Reshaping a minibinder against a bacterial peroxiredoxin

The starting design is a helical minibinder of 94 residues, set against a bacterial thioredoxin-dependent peroxiredoxin. All structures here are computed, and each outcome comes from comparing predicted interfaces, with nothing measured.

Target sequence: MDKVQPITCVATSDLTVNIPDTQGRNIVLYFYPKDATPGCTTEGQDFRDNHQAFVDANSVIYGVSKDDLAKHEKFKAKQEFPFELIADTEGELCEAFGVWQLKKFMGKEYMGIVRSTFVIDANGNVLKSWDKVKVKGHVDEVLAFVKTL

Starting design: ESKLDRRIAKRLEKILEDAKNAKTEKEIKKVVNEAGEFFFKYEDDISDKILDKFFGLIGNEEDAKDFIDFAEDHIDFESVRALRKLYRRWKRRQ

In silico complex, binder last:
């Protein structure tokens, strides 16, 4: 995917989110499997702990999973995330970004969210993507890239 | 082999059988969660012999890693900590 068609999403804090951003910021859009689990909590905390640096680089962070708004609000509040979480309950955003994929478990296949991150400019260009993300060191890589923009 | 060891081993065999029969993410999560909660409850009671049996029944290291990786993203923090700790204990002896 090289360019995103305009999408409007439902997010925490009673917000609707536009992708690409209508205020001219870069969007850091990260997809994770499920709220309030160890990997997803660590990833969100890493984004949280670097949030000001992303703001300084004209970037806004959104996290995406298929959890509903109520679960997202609880997760955001408990972890004190300064960014919003998008509730992709019907999977439309996950499918549009190609992150709903066939995964393996003990020789079997099942569908699920593959941990991924996209940087999207205000014109809808996907400037960079990370597929099959491992959380350790990932946010530092994303921030380093965004600082080059 | 203690009576507790036999009870633990039997329960873990059932959990693995359920894992082999699971077909959806929800079913896999349920089984992995059950294993994680069980390892958390009996963390200090599980012998190396039981770990050898459990991870041996999984059959290979790729499948054992799949189990741990799934847990990291789908079950609670305490259960994952216990599972990860016991997996590392087993792996160091291989």
């Amino acid at each position: 995917m090289d360019k995103v068609q305009p999408i409007t999403c439902v997010a925490t804090s009673d917000l609707t989110v536009n992708i690409p951003d209508t205020q001219g910021r870069n969007i850091v859009l990260y997809f994770y499997p499920k709220d309030a689990t160890p990997g997803c909590t660590t990833e969100g905390q890493d984004f949280r702990d670097n949030h000001q640096a992303f703001v300084d680089a004209n970037s806004v962070i959104y996290g995406v999973s298929k959890d509903d708004l109520a679960k997202h609000e609880k997760f955001k509040a408990k972890q004190e995330f300064p960014f919003e979480l998008i509730a992709d309950t019907e999977g439309e955003l996950c499918e549009a970004f190609g992150v709903w994929q066939l995964k393996k478990f003990m020789g079997k296949e099942y569908m699920g969210i593959v941990r991924s991150t996209f940087v999207i400019d205000a014109n809808g260009n996907v400037l960079k993507s990370w597929d099959k993300v491992k959380v350790k060191g990932h946010v530092d890589e994303v921030l380093a890239f965004v600082k080059t923009l | 082999e203690s009576k507790l060891d036999r009870r633990i081993a039997k329960r873990l065999e059932k959990i693995l059988e359920d894992a082999k029969n699971a077909k959806t993410e929800k079913e896999i999560k349920k089984v992995v969660n059950e294993a994680g909660e069980f390892f958390f409850k009996y963390e200090d009671d599980i012998s190396d012999k039981i770990l050898d049996k459990f991870f041996g029944l999984i059959g290979n290291e790729e499948d054992a890693k799949d189990f741990i990786d799934f847990a990291e993203d789908h079950i609670d923090f305490e259960s994952v900590r216990a599972l990860r700790k016991l997996y590392r204990r087993w792996k160091r002896r291989q």

The binder spans two target patches. At one, binder Ile28, Val32, Ile58, Phe67 and Phe70 gather around target Phe105, Met106 and Tyr110. At the other, binder Phe77 and Val80 rest against target Pro38, while binder Asp73 forms a salt bridge with target Arg115. Every mutation is in the binder, and each variant is compared with the template, the best design so far.

1. Does Asp63Lys with Ile75Gln improve binding, or is the pair a liability? It is a predicted liability. In the template, Asp63 in helix 4 leans on target Met106, and loop residue Ile75 grazes target Thr37 and Pro38. The variant reverses a charge and makes a hydrophobic side chain polar, but it cannot be placed reliably on the target, so the cause stays open.

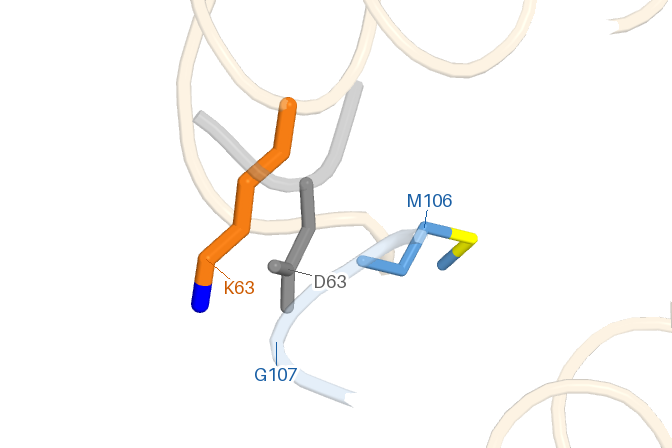
Asp63Lys beside target Met106 and Gly107, with the old side chain gray, the new one orange and target residues blue. These views use one predicted model apiece and draw its polar contacts as dashes; the text follows the consensus of the predictions, so the two can differ.

2. Would Lys29Arg, Ile75Gln and Lys91Arg hurt how this binder sticks to the target? No, they are predicted to help, and all three enter the template. Arg29 in helix 2 still lies against target Lys34 despite their shared positive charge. Gln75 adds target Ala36 to its light contacts, while position 91 in helix 5 has no lasting partner. Binder Phe77 now also reaches target Thr41, which may explain the gain, though no single mutation can be credited.

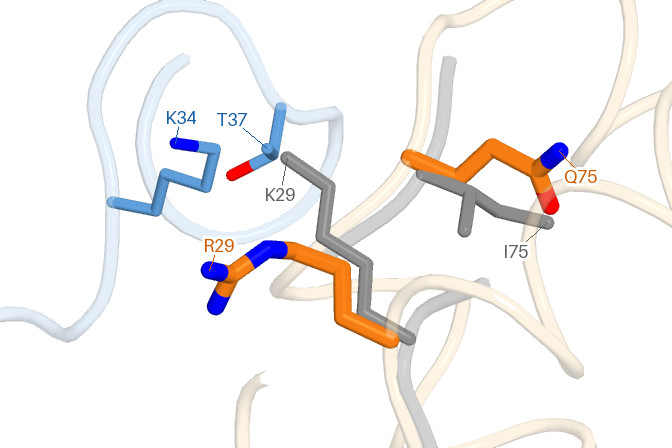
Lys29Arg and Ile75Gln with target Lys34 and Thr37.

3. Do Lys20Leu, Asp63Lys and Glu72Met undermine what the template already does well? Yes, they weaken predicted binding. Position 20 in helix 1 keeps its backbone hydrogen bond to target Lys108, and Lys63 stays against target Met106. Met72 in helix 4 adds packing against target Pro38. However, binder Asp66 loses its hydrogen bond to the backbone of target Met106, perhaps a sign that this edge settles differently.

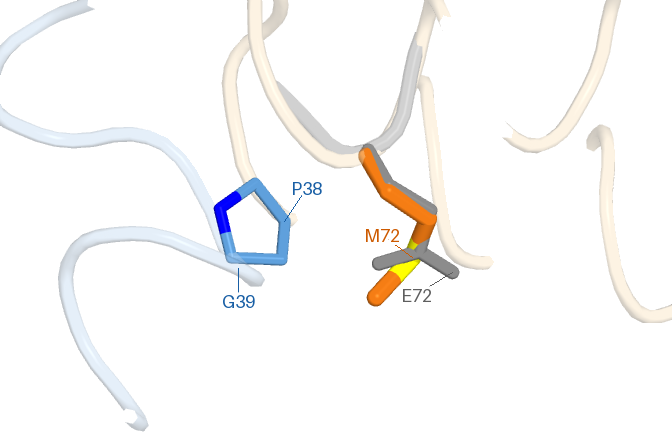
Glu72Met with target Pro38 and Gly39.

4. Do Asp63Lys and Glu72Met alone improve binding, or are they a liability? Neither; the prediction is about neutral, and the template stays. Lys63 still meets target Met106, and Met72 again adds contact with target Pro38 while keeping the backbone hydrogen bond to target Gly39. This time the bond from binder Asp66 survives. Only Lys20Leu separates this variant from the previous one, which points to that mutation as the earlier cost.

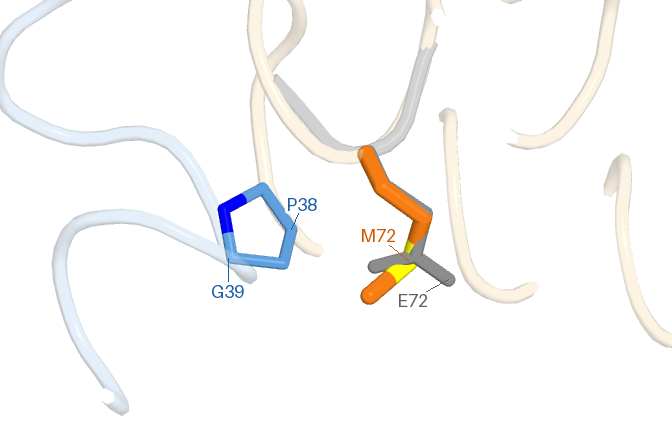
Glu72Met beside target Pro38 and Gly39.

5. Would Phe40Ala and Asp76Pro loosen the binder's hold? No, they are expected to strengthen it, and both are carried forward. Position 40 in helix 2 has no consistent target contact, and loop position 76 trades a faint touch on target Pro38 for one on Ala36. Binder Ala19 gains packing against target Met106, while binder Asp66 loses its hydrogen bond there, so that bond appears dispensable. Proline may stiffen the loop before helix 5, but its share of the gain is unknown.

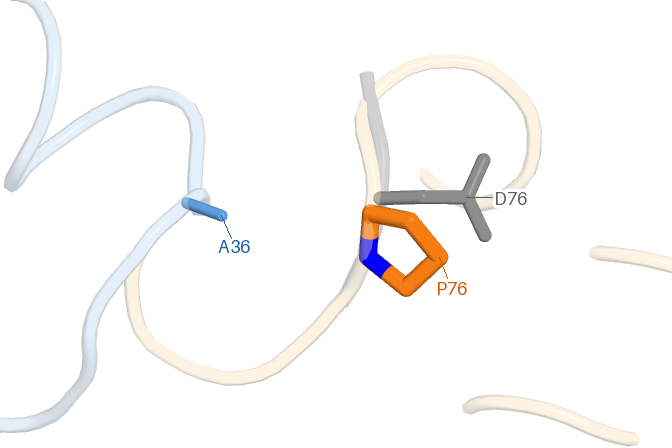
Asp76Pro with target Ala36.

6. Do Val32Ala, Phe70Tyr and Asp73Glu undermine the template's fit? Yes, predicted binding is far worse, with no dependable placement. In the template, Val32 in helix 2 and Phe70 in helix 4 both contact target Phe105, and Asp73, also in helix 4, pairs with target Arg115. A smaller hydrophobic side chain, an added hydroxyl or a longer acid could each disturb that fit.

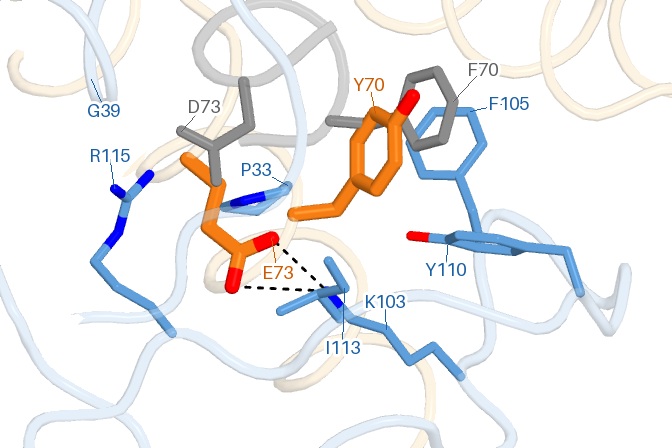
Asp73Glu and Phe70Tyr among target residues including Pro33, Phe105, Tyr110 and Arg115.

7. Are Lys20Val, Asn21Glu and Asp66Ala an improvement or a liability? The prediction makes them a liability. Val20 keeps the backbone bond to target Lys108, which position 21 only skims before and after, so the new acid gains no salt bridge. Ala66 in helix 4 stays near target Phe105 but loses a glancing contact with target Lys104. These small changes do not clearly explain the result.

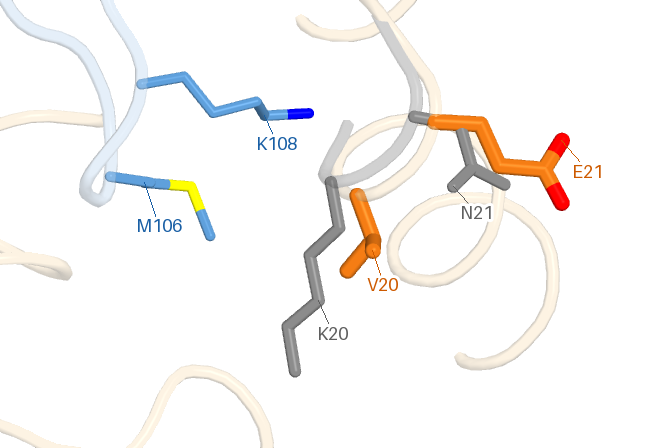
Lys20Val and Asn21Glu with target Met106 and Lys108.

8. Would Ile58Leu, Phe70Tyr and Asp73Asn hurt how the binder sticks? Yes, they are predicted to hurt badly. Leu58 in helix 3 still meets target Met106, and Tyr70 still meets target Phe105 and Tyr110. Neutral Asn73, however, replaces the salt bridge to target Arg115 with a hydrogen bond and loses its backbone bond to target Thr37. Binder Arg29 and Phe77 also part from target Lys34 and Thr37, respectively. The missing charge is a plausible contributor.

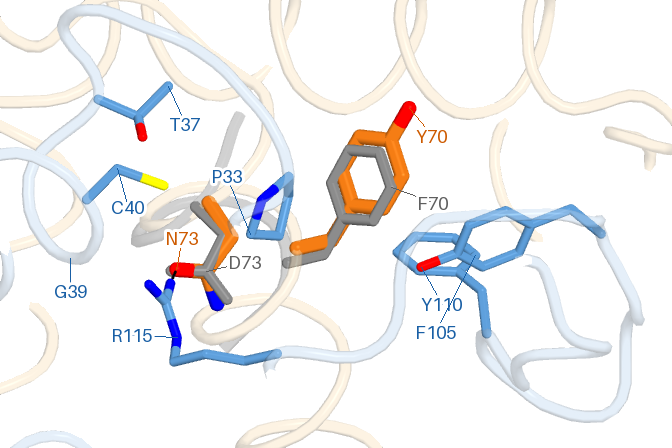
Asp73Asn and Phe70Tyr among target residues including Thr37, Phe105, Tyr110 and Arg115.

9. Do Asn21Leu, Glu25Gln and Phe77Ala undermine what the template does well? Yes, modelled binding falls sharply, and the binder shifts. Ala77 in helix 5 gives up the ring's contacts with target Thr37, Pro38 and Thr41 and meets target Lys136 instead. Gln25 in helix 2 leaves target Tyr110 to hydrogen-bond with the backbone of target Glu109, and Leu21 drifts from target Lys108. Binder Glu72 gains a salt bridge to target Lys134, but it and binder Asp73 lose their bonds to target Gly39, Thr37 and Arg115. Removing the ring may unseat this whole patch.

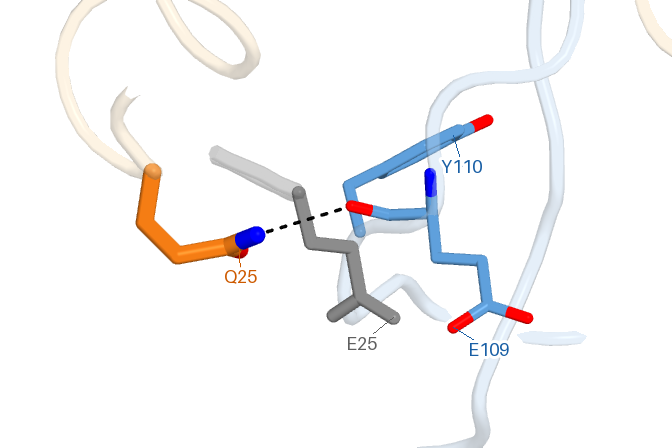
Glu25Gln with target Glu109 and Tyr110, the old binder laid onto the new pose.

10. Does Ala22Ile with Asp73Asn improve binding, or set it back? It sets predicted binding back. Loop residue 22 exchanges a backbone hydrogen bond to target Lys108 for packing, and binder Ala19 and Asp63 lose contact with target Met106. Asn73 keeps its backbone bond to target Thr37 this time, yet again offers target Arg115 only a hydrogen bond. This fits a preference for aspartate, although Ile22 may share the cost.

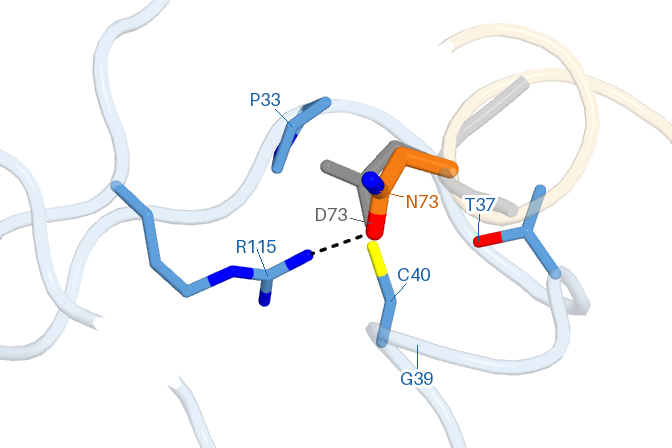
Asp73Asn with target Pro33, Thr37, Gly39, Cys40 and Arg115.

11. Would Lys20Asp, Phe77Ile and Val80Glu hurt the binder's grip? Yes, the predicted loss is large, and the variant's position is uncertain. In the template, the backbone of Lys20 bonds to target Lys108, while Phe77 and Val80 in helix 5 cover target Pro38. Proline's nonpolar ring suits hydrophobic neighbors, so a smaller side chain and a new charge probably cover it poorly. The charge reversal at position 20 may also matter.

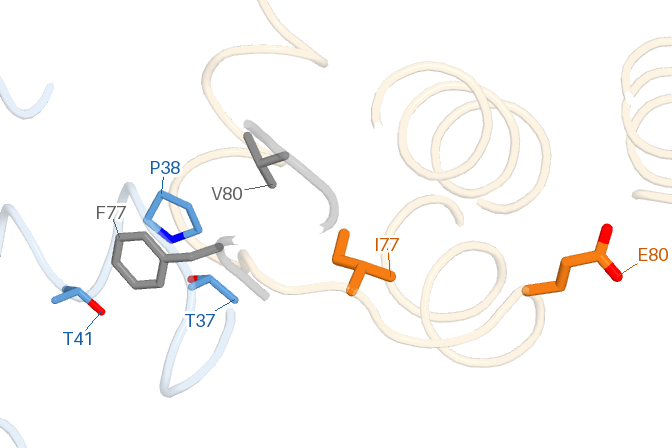
Phe77Ile and Val80Glu with target Thr37, Pro38 and Thr41, the variant laid onto the earlier design's pose.

12. Do Phe70Ile and Phe77Leu undercut the template? Yes, predicted binding suffers greatly, and no trustworthy arrangement emerges. The template sets Phe70 against target Phe105 and Tyr110, and Phe77 against target Thr37, Pro38 and Thr41. Both replacements remain hydrophobic, which suggests that at least one site needs the size or flat face of an aromatic ring.

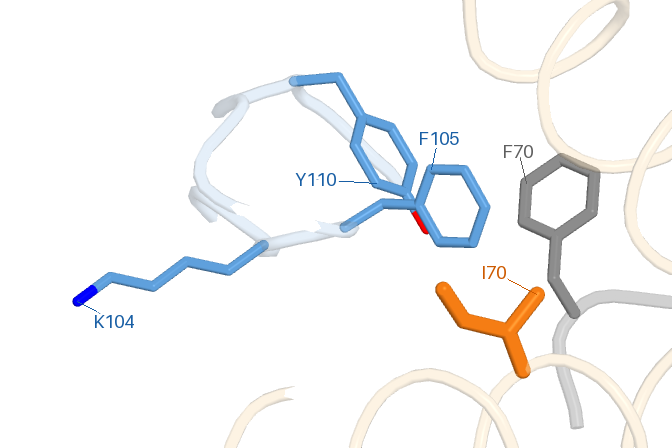
Phe70Ile with target Lys104, Phe105 and Tyr110.

13. Do Lys20Tyr, Ile58Leu and Arg84Asn improve binding, or are they a liability? They are computed to be a liability. Tyr20 preserves the backbone bond to target Lys108, and Leu58 remains against target Met106. Shortening Arg84 in helix 5 removes only a marginal contact with target Pro38. The contacts offer no clear reason for the decline.

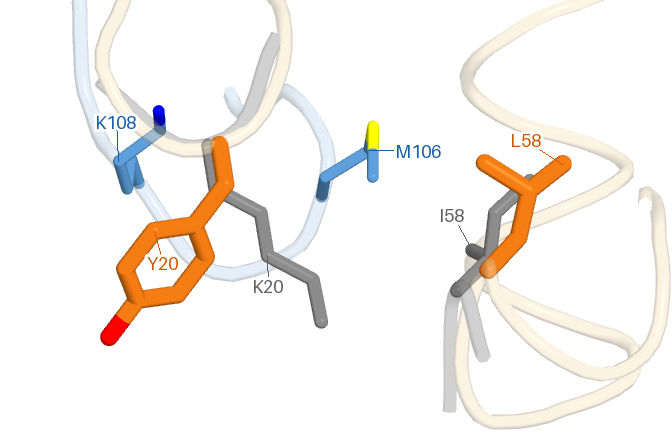
Lys20Tyr and Ile58Leu with target Met106 and Lys108.

14. Would Leu16Ile and Glu72Met hurt how the binder sticks? No, they are predicted to help, and both join the template. Position 16 in helix 1 just brushes target Met106 either way. Met72 keeps the backbone bond to target Gly39 and lays its flexible, nonpolar side chain against target Pro38. That packing is a likely contributor, but Glu72Met brings no net gain alongside Asp63Lys in variant 4, so its context or Ile16 may matter.

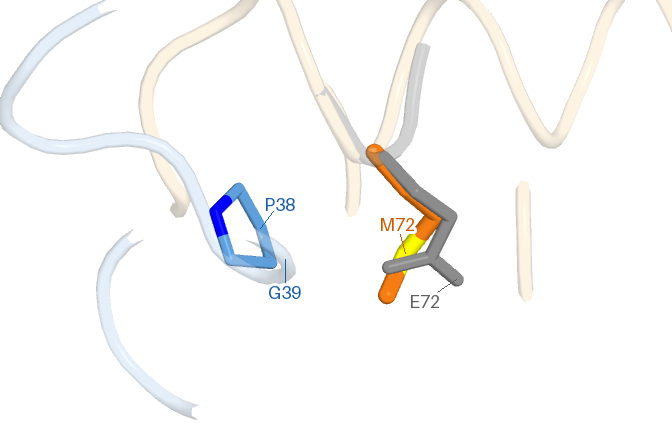
Glu72Met next to target Pro38 and Gly39.

15. Do Lys20Leu, Asp63Lys and Ala64Phe undermine the template's hold? Yes, by a wide predicted margin. Position 20 swaps packing against target Met106 for a backbone bond to target Lys108. Lys63 stays on target Met106, and position 64 in helix 4 has no persistent partner. Binder Asp66 gains contacts with target Phe105 and Met106, but binder Ile58 loses the latter. Bulky Phe64 may disturb the binder's own packing, adding to the suspected cost of Leu20.

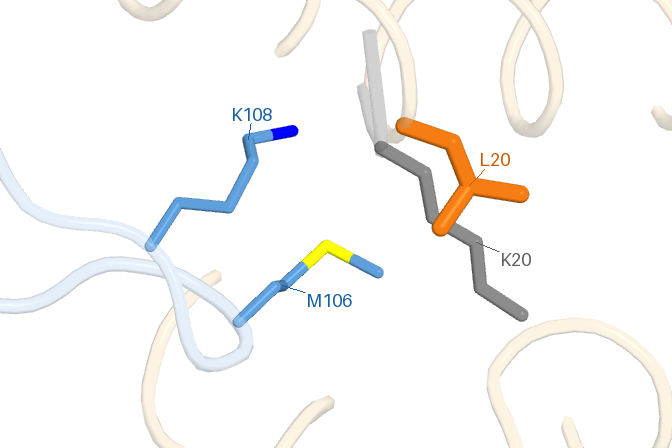
Lys20Leu with target Met106 and Lys108.

16. Are Phe70Leu and Phe77Pro a help or a liability? They are a severe predicted liability, leaving the binder without a credible placement. Leucine removes the ring facing target Phe105 and Tyr110, and proline removes the one facing target Pro38 and Thr41. Proline could also alter the backbone of helix 5. As in variant 12, the two positions' effects cannot be separated.

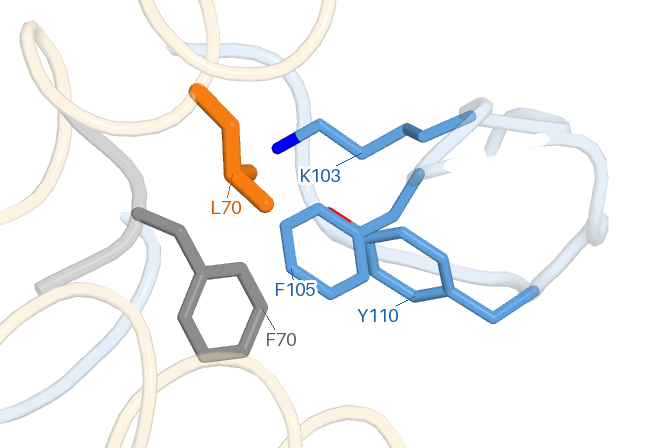
Phe70Leu with target Lys103, Phe105 and Tyr110.

The best design is variant 14, which carries Leu16Ile, Lys29Arg, Phe40Ala, Glu72Met, Ile75Gln, Asp76Pro and Lys91Arg. Its predicted binding is far better than the starting design's, and its interface is modelled with confidence.

Final design: ESKLDRRIAKRLEKIIEDAKNAKTEKEIRKVVNEAGEFFAKYEDDISDKILDKFFGLIGNEEDAKDFIDFAMDHQPFESVRALRKLYRRWRRRQ

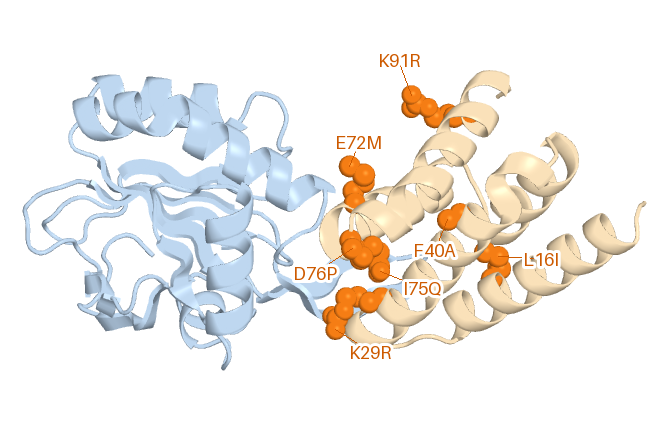
The whole final complex, with the target pale blue, the binder pale orange and side chains that differ from the start as orange spheres.

The predictions favor a binder that covers both target patches. Around target Phe105, Met106 and Tyr110, they favor hydrophobic side chains at binder positions 28, 32, 58, 67 and 70, with the backbones of binder Ala19 and Ala22 bonding to target Lys108. Around target Pro38, they favor aromatic Phe77 with nonpolar Met72 and Val80 on the binder, plus the short, negative side chain of Asp73 to pair with target Arg115. Glutamine and proline fit the binder loop at positions 75 and 76, though neither is tested alone.

They disfavor variants that replace binder Phe70 or Phe77, neutralize or lengthen Asp73, or put a charge at position 80. Every variant that replaces binder Lys20 also fares worse, even when its backbone bond survives. Because these lessons come from grouped mutations, the best-supported course is to preserve the aromatic contacts and the salt bridge together while refining the positions around them.